# Reshaping an antibody Fv against a plasmid stabilization protein

The antibody covered two neighboring features of its target, a plasmid stabilization protein from the Microgenomates group: a loop of largely hydrophobic residues around an aspartate, and a set of strands rich in arginine.

Target sequence: MYKILYSTRAAKSLKKIPKQNQIKIKTKIELLSKNPRVLGTIKLVDYPVARFRNRVGNYRILFDTDETSKSLDILDIRKRDESTYK

Starting Fv: VH: EVQLVQSGAEVKKPGASVKVSCKASGYTIDDYSHHWVRQAPGQGLEWIGGIIIDIDYTKYRQKFQGRVTMTADTSTSTVYMELSSLRSEDTAVYYCARRSPESGSGNTETGLDVWGQGTLVTVSS VL: DVQVTQSPSSLSASVGDRVTITCRSSQSILYSNGNTYLSWYLHKPGKAPQLLIYEVSNRASGVPDRFSGSGSGTDFTLTISSLQPEDFATYYCMQANPYPYTFGQGTKVEIK

Folding the sequences together gives this model.
């Protein structure tokens, strides 16, 4: 199980998110700490801040794993503007 | 089948702007990054910039910073590049291309695996 | 910025020849995740570029096995084991990480 660490950016972003969505995001982060490659994890080959993302609704959890420290590093949490037309 | 289809050729005067569209079919554009590459007459390929739609991230080559904007409309599966303050040196064929997010996972080739047909932009006085 | 330089700039060859094109980066392009995002493209006039090789040595889907890539560090090679009539084109290498992405200047392969 990976130790969950939040960057300053990620912590600030999470704080601004409505509480019910914070709960969903934290639940996903707990699943990621057990298995970072859980369904929906995508490797970002061309994003310099983080190597992986997973989705929770309109939110994106941007993270790395560090095998030396056995940490799940939550580097950013972004809300994608709903450009939807569904 | 996976496809990128670009808007038609443009003729512009110096100082104008051009916006080229790149319509995708056969895949979800949110799952890929998209990049614009140009070729001026007698020159090689030049990367202009890219967009990672899913996380709302753009990166541009420094020489285009301030003159280029890349956007997407997921409802129409279309990516766009707008280049402003056009100069004669901007005369080129402009290509859009996609890049897979991860190698070795399903059908994921981390080069620019699908390209549009190109759009000729001519800037002349 | 990472510059990539191809050699030769052009070559003349016959059908059936073995062709080797090199690409040298100005610095190591080993990305932070341990991967090297060097790719090779074929480009014919009036057509879009076509991906041949990604991550140094992996052939893209539908690319014939006469195309192969190799290399590490700063030195990379595209090899065409037996040149075919459809292979007369300009070839580009590209490094994709770090930003900005950069192409080699191209290698034109012409019929002798």

All structures and outcomes here came from computational predictions assessed at the interface, not from measurements. Numbering is sequential along each chain. Antibody residues are labelled VH or VL, and unlabelled residues belong to the target. Each mutant was built on and compared with the baseline, the best design up to that point.

## 1. VH T110V and VL Y37W

VH Thr110 in CDR-H3 grazed Val45, while VL Tyr37 in CDR-L1 rested against it. The double mutant was dropped, as it was predicted to bind worse. It could not be placed reliably on the target, leaving the cause unclear.

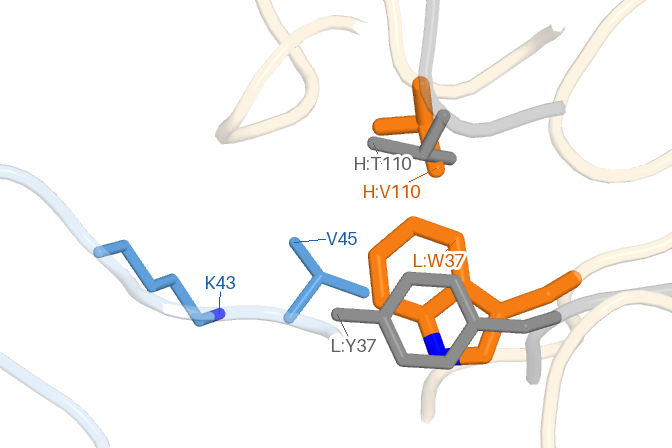
VL Y37W and VH T110V near Lys43 and Val45, with old side chains gray, new ones orange and target residues blue. Dashes in these pictures mark polar contacts in a single prediction; some don't hold up in repeat predictions, and the text doesn't count them.

## 2. VL N33D and VL A96L

VL Asn33 in CDR-L1 lightly touched Lys43 and Arg51, and VL Ala96 in CDR-L3 had no consistent contact. The predicted binding outcome was a gain, and both mutations entered the baseline.

VL Asp33 packed against Lys43 and formed a salt bridge with it, while VL Leu96 found no regular partner. Elsewhere, VH Ile55 reached Leu44. Pairing an acid with a lysine was the likeliest benefit, although neither mutation was tested alone.

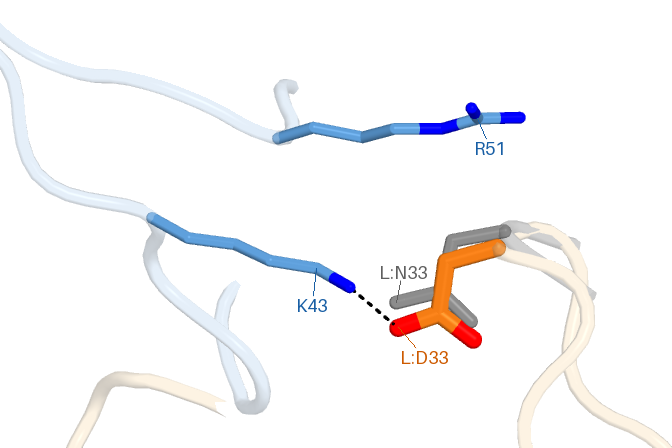
VL N33D beside Lys43 and Arg51.

## 3. VH I55L and VH R99M

VH Ile55 in CDR-H2 lay against Leu44, Tyr47 and Arg60, with a backbone hydrogen bond to Arg78. VH Arg99 in CDR-H3 touched Val45 and formed a salt bridge with Asp46. Per the model, the pair probably lowered affinity sharply, and it was discarded. No dependable pose emerged. Methionine cannot form a salt bridge, but either mutation could have been responsible.

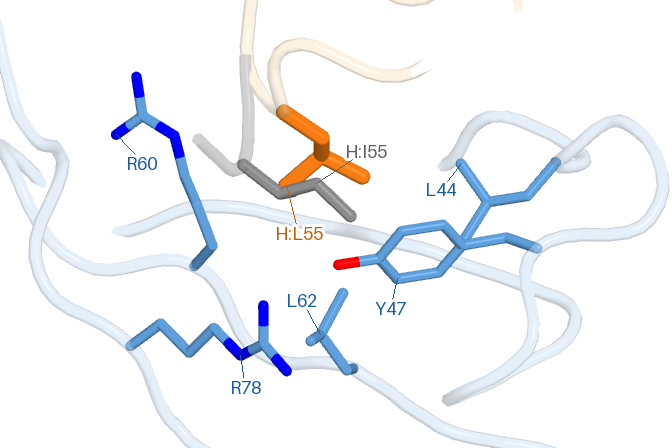
VH I55L among Leu44, Tyr47, Arg60, Leu62 and Arg78.

## 4. VH I55L and VH P101V

The same leucine mutation was combined with a change to VH Pro101, which contacted Ile42 from CDR-H3. This mutant was set aside for weaker predicted binding.

VH Val101 still met Ile42. VH Leu55 gained Leu62 but lost Arg60 and the bond to Arg78. Hydrogen bonds from VH Ser33 and VH His35 to Asp46 vanished, as did the backbone bond between VH Asp54 and Arg60. These losses apparently outweighed new contacts elsewhere, including a salt bridge from VH Glu102 to Lys43.

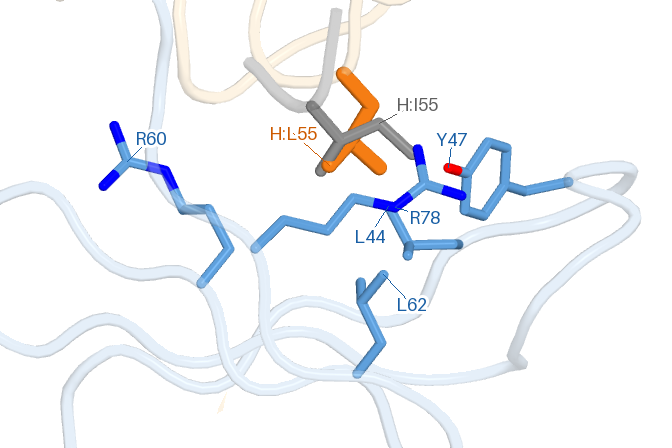
VH I55L with Leu44, Tyr47, Arg60, Leu62 and Arg78.

## 5. VH D30E

VH Asp30 in CDR-H1 formed a salt bridge with Arg80. The computed outcome was a wash, so aspartate stayed. The longer glutamate lost that bridge and only brushed Arg55, suggesting that this charge pair contributed little.

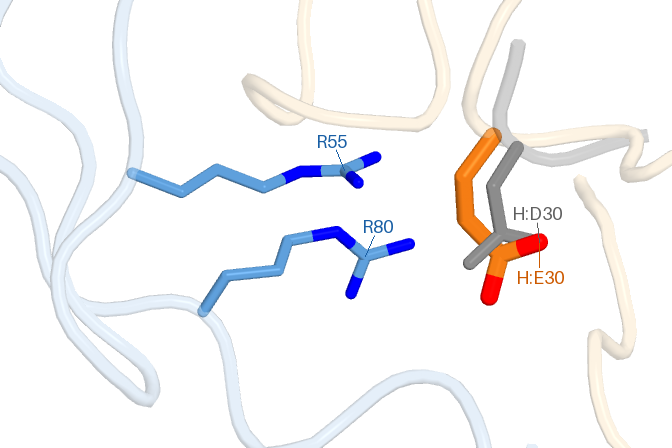
VH D30E near Arg55 and Arg80.

## 6. VL Y101F

VL Tyr101 in CDR-L3 hydrogen-bonded to Asp46. Per the model, removing its hydroxyl probably left affinity unchanged, and the baseline stood. Phenylalanine hardly reached Asp46, but VH Arg99 now packed against that residue and VH Glu102 paired with Lys43, possibly compensating.

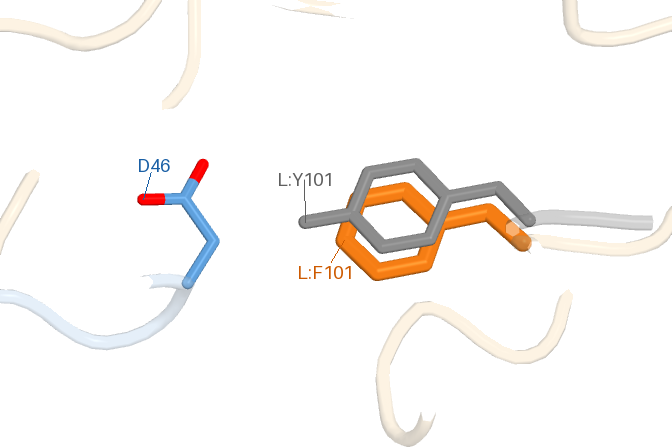
VL Y101F beside Asp46.

## 7. VH Y57V

VH Tyr57 in CDR-H2 lay against Tyr47 and Pro48. The valine mutant was dropped, with far weaker predicted binding. It retained Tyr47 but lost Pro48. A small branched side chain probably could not cover this nonpolar patch as a broad aromatic ring did.

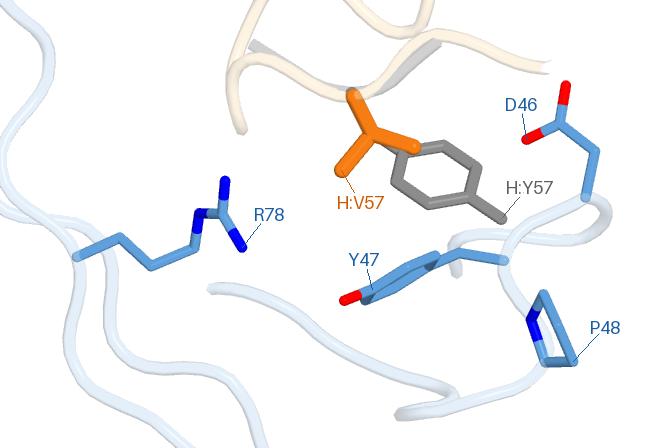
VH Y57V near Asp46, Tyr47, Pro48 and Arg78.

## 8. VH I55F

Phenylalanine replaced VH Ile55 where it met Leu44, Tyr47 and Arg60. Against the baseline, the predicted result was a loss, so isoleucine remained.

The ring kept those partners and added packing with Arg53, Leu62 and Arg78, yet neighboring VH Asp54 lost its backbone hydrogen bond to Arg60. The extra bulk may have disturbed the loop enough to outweigh the wider contact.

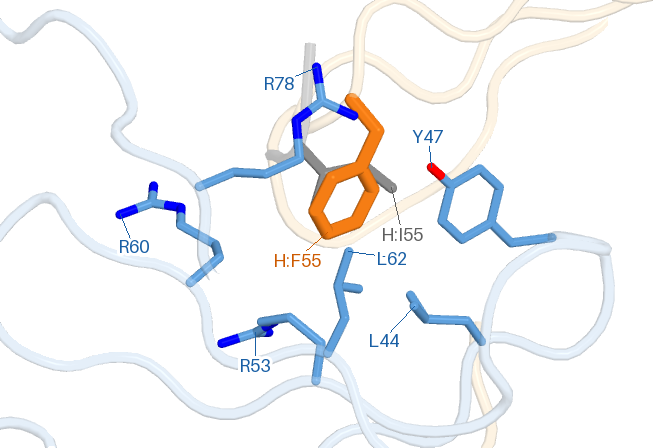
VH I55F among Leu44, Tyr47, Arg53, Arg60, Leu62 and Arg78.

## 9. VH D54K

VH Asp54 in CDR-H2 formed salt bridges with Arg53, Arg55, Arg60 and Arg80. Per the model, reversing its charge probably cut affinity severely, and the mutant was rejected. Its pose was uncertain, but lysine would be expected to turn attraction to this arginine cluster into repulsion.

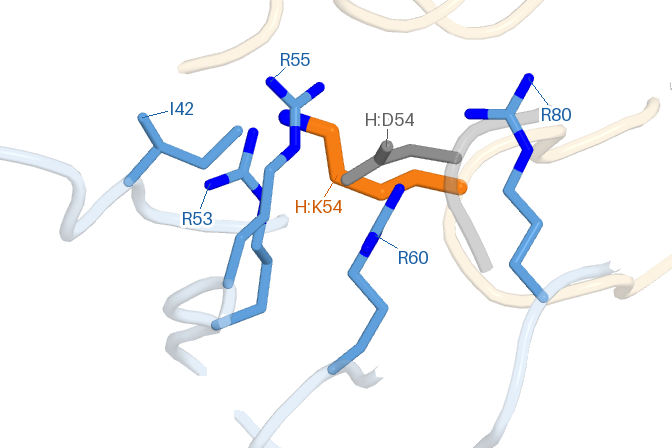
VH D54K laid onto the baseline's pose, near Arg53, Arg55, Arg60 and Arg80.

## 10. VH E102I

VH Glu102 in CDR-H3 leaned against Lys43. The isoleucine mutant was a keeper: it was predicted to bind better and became the baseline.

VH Ile102 packed against Ile42 instead, while VH Ile55 gained Leu62 and VL Tyr99 gained Pro48. Glutamate had made no salt bridge in the previous baseline, so exchanging a charge that is costly to bury for a hydrophobic contact plausibly helped.

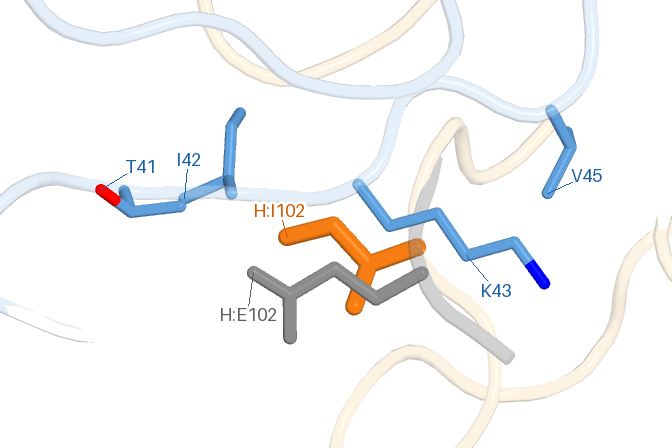
VH E102I beside Thr41, Ile42, Lys43 and Val45.

## 11. VL Y31D

VL Tyr31 in CDR-L1 skimmed Val45, Tyr47 and Pro48. The predicted outcome against the new baseline was a large loss, and tyrosine stayed.

Aspartate formed salt bridges with Lys43 and Arg51, but the antibody shifted. VH Ile55 lost Leu62, and VL Asn97 lost its hydrogen bond to the Val45 backbone. The new attraction may have drawn the Fv into a poorer overall fit.

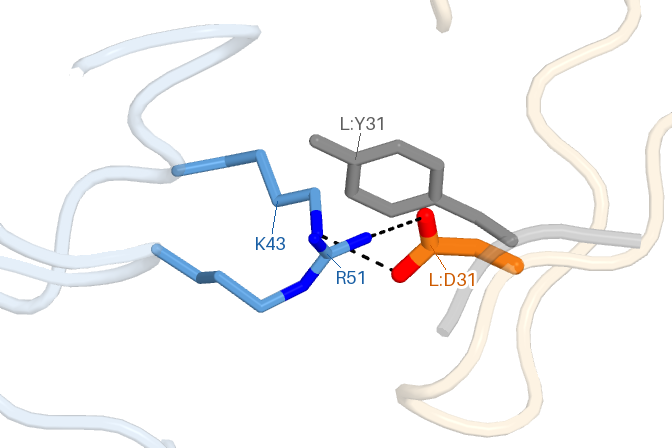
VL Y31D near Lys43 and Arg51, with the old binder laid onto the new pose.

## 12. VH I55L

VH Ile55, now touching Leu44, Tyr47, Arg60 and Leu62, was changed to leucine on its own. Per the model, this probably weakened binding greatly, and it was not kept.

Leucine lost Leu44, and the backbone bond between VH Asp54 and Arg60 disappeared, as it had with phenylalanine. Isoleucine branches closer to the backbone than either replacement, which may have held the loop in a shape suited to the arginine cluster.

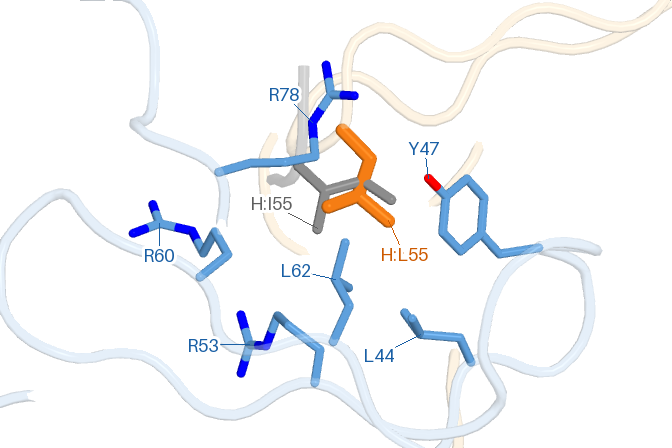
VH I55L among Leu44, Tyr47, Arg53, Arg60, Leu62 and Arg78.

## 13. VH P101W

In this baseline, VH Pro101 shared a backbone-to-backbone hydrogen bond with Val45. The tryptophan mutant brought no predicted gain or loss and was left behind. It packed against Ile42 and Leu44 and hydrogen-bonded to Asp46, giving up the Val45 bond. The contacts did not explain why the added packing earned nothing.

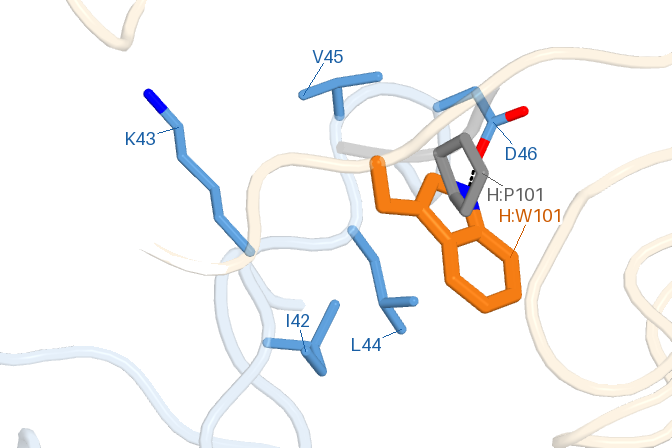
VH P101W beside Ile42, Lys43, Leu44, Val45 and Asp46.

## 14. VH P101W and VL Y31D

This mutant replaced both VH Pro101, bonded to Val45, and VL Tyr31, at the fringe of the same target loop. The computed binding outcome was a heavy loss, leaving the baseline unchanged.

VL Asp31 again paired with Lys43 and Arg51 in a shifted pose, and VH Trp101 now met Arg37, Thr41, Lys43 and Phe52. Given the single mutants, the aspartate was the likelier cause.

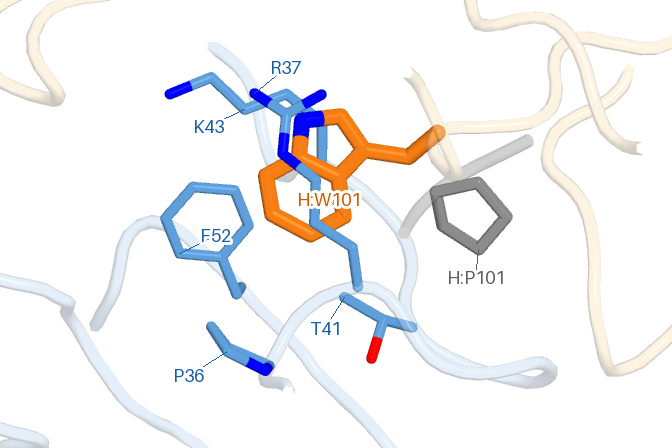
VH P101W near Arg37, Thr41, Lys43 and Phe52, with the old binder laid onto the new pose.

## 15. VH D56K

VH Asp56 in CDR-H2 touched Tyr85 and made a backbone hydrogen bond to Arg78. Per the model, lysine probably lowered affinity, so it was discarded. Both contacts survived and thus offered no explanation, though a positive charge may have been unwelcome near Arg78 and Lys79.

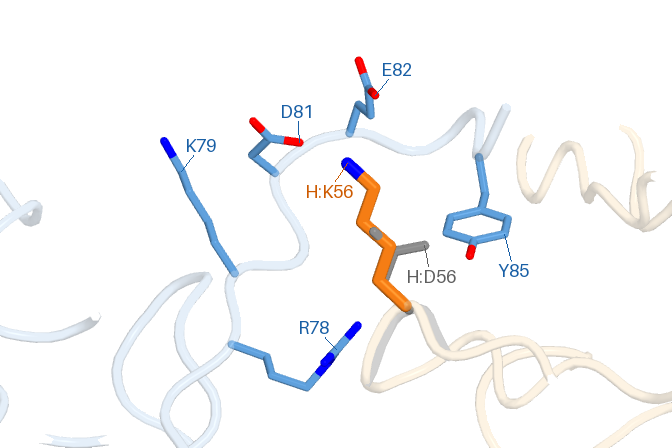
VH D56K near Arg78, Lys79, Asp81, Glu82 and Tyr85.

## 16. VH I55L and VL Y31D

The closely packed VH Ile55 was replaced together with VL Tyr31, which grazed Val45, Tyr47 and Pro48. The mutant was dropped, as predicted binding was far worse.

The pose moved as VL Asp31 engaged Lys43 and Arg51. VH Leu55 lost Arg60, and CDR-H2 lost backbone hydrogen bonds to Arg60 and Arg78. Each mutation had been unfavorable alone, and neither rescued the other.

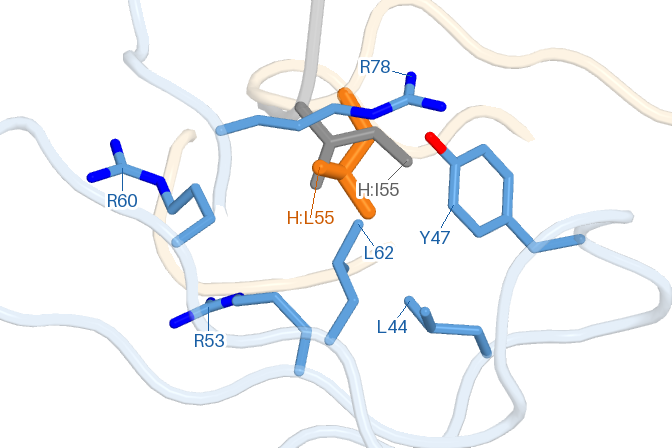
VH I55L with Leu44, Tyr47, Arg53, Arg60, Leu62 and Arg78.

## 17. VH I53P

VH Ile53 in CDR-H2 made only glancing contact with Arg80 and Tyr85. The predicted outcome was a wash, and the baseline held. Proline had no lasting contact, while VH Thr74 gained a hydrogen bond to Arg80 and VL Asp33 lost its packing with Lys43. The isoleucine side chain seemed to matter little.

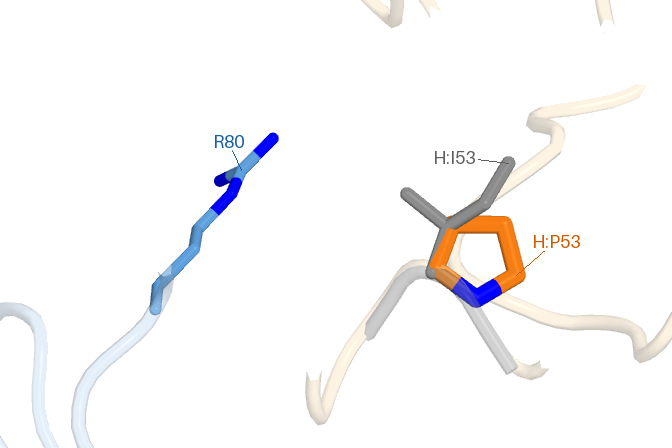
VH I53P near Arg80.

## 18. VL Y31M

Methionine replaced VL Tyr31 at the edge of Val45, Tyr47 and Pro48. Per the model, it probably did not alter affinity, and it was not adopted. Methionine made no persistent contact, suggesting that the penalty for VL Y31D had come from adding aspartate rather than removing the ring.

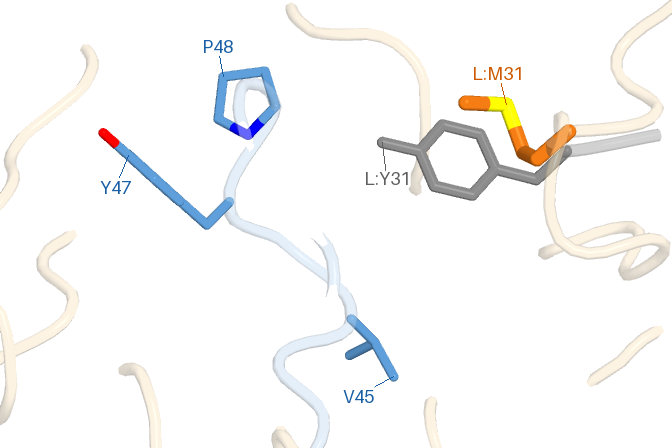
VL Y31M near Val45, Tyr47 and Pro48.

## What this target wants from a binder

The best design was mutant 10, carrying VH E102I, VL N33D and VL A96L. It was predicted to bind far better than the starting Fv, with moderate confidence in its modelled interface.

Final Fv: VH: EVQLVQSGAEVKKPGASVKVSCKASGYTIDDYSHHWVRQAPGQGLEWIGGIIIDIDYTKYRQKFQGRVTMTADTSTSTVYMELSSLRSEDTAVYYCARRSPISGSGNTETGLDVWGQGTLVTVSS VL: DVQVTQSPSSLSASVGDRVTITCRSSQSILYSDGNTYLSWYLHKPGKAPQLLIYEVSNRASGVPDRFSGSGSGTDFTLTISSLQPEDFATYYCMQLNPYPYTFGQGTKVEIK

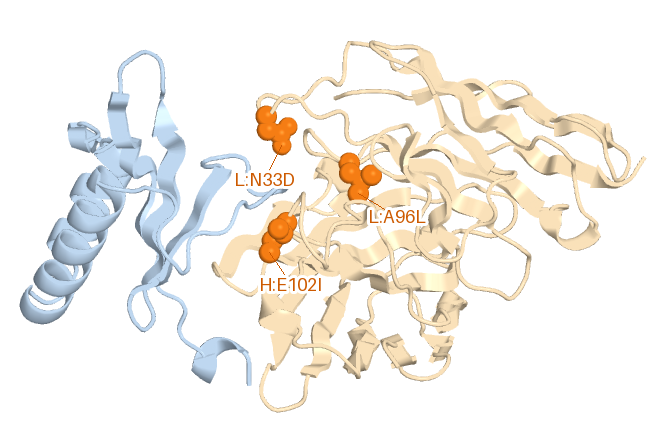
The final complex, with the target pale blue, the antibody pale orange and side chains that differ from the start as orange spheres.

The predictions favor an interface anchored by CDR-H2: aspartate at VH 54 facing the arginine cluster, isoleucine at VH 55 against Leu44, Tyr47, Arg60 and Leu62, and an aromatic ring at VH 57 across Tyr47 and Pro48. They also favor a hydrophobic side chain at VH 102 beside Ile42 and, less certainly, an acid at VL 33 beside Lys43. Around these, the final model retained hydrogen bonds from VH Ser33, VL Asn97 and VL Tyr99 to the Val45–Asp46 segment.

Individual substitutions at VH 30, VH 53, VH 101, VL 31 and VL 101 could be tolerated without bringing a gain. The predictions argue against lysine at VH 54 or VH 56, leucine or phenylalanine at VH 55, valine at VH 57 and aspartate at VL 31. Overall, they favor preserving the pose and the backbone hydrogen bonds of CDR-H2 over adding contacts that disturb them.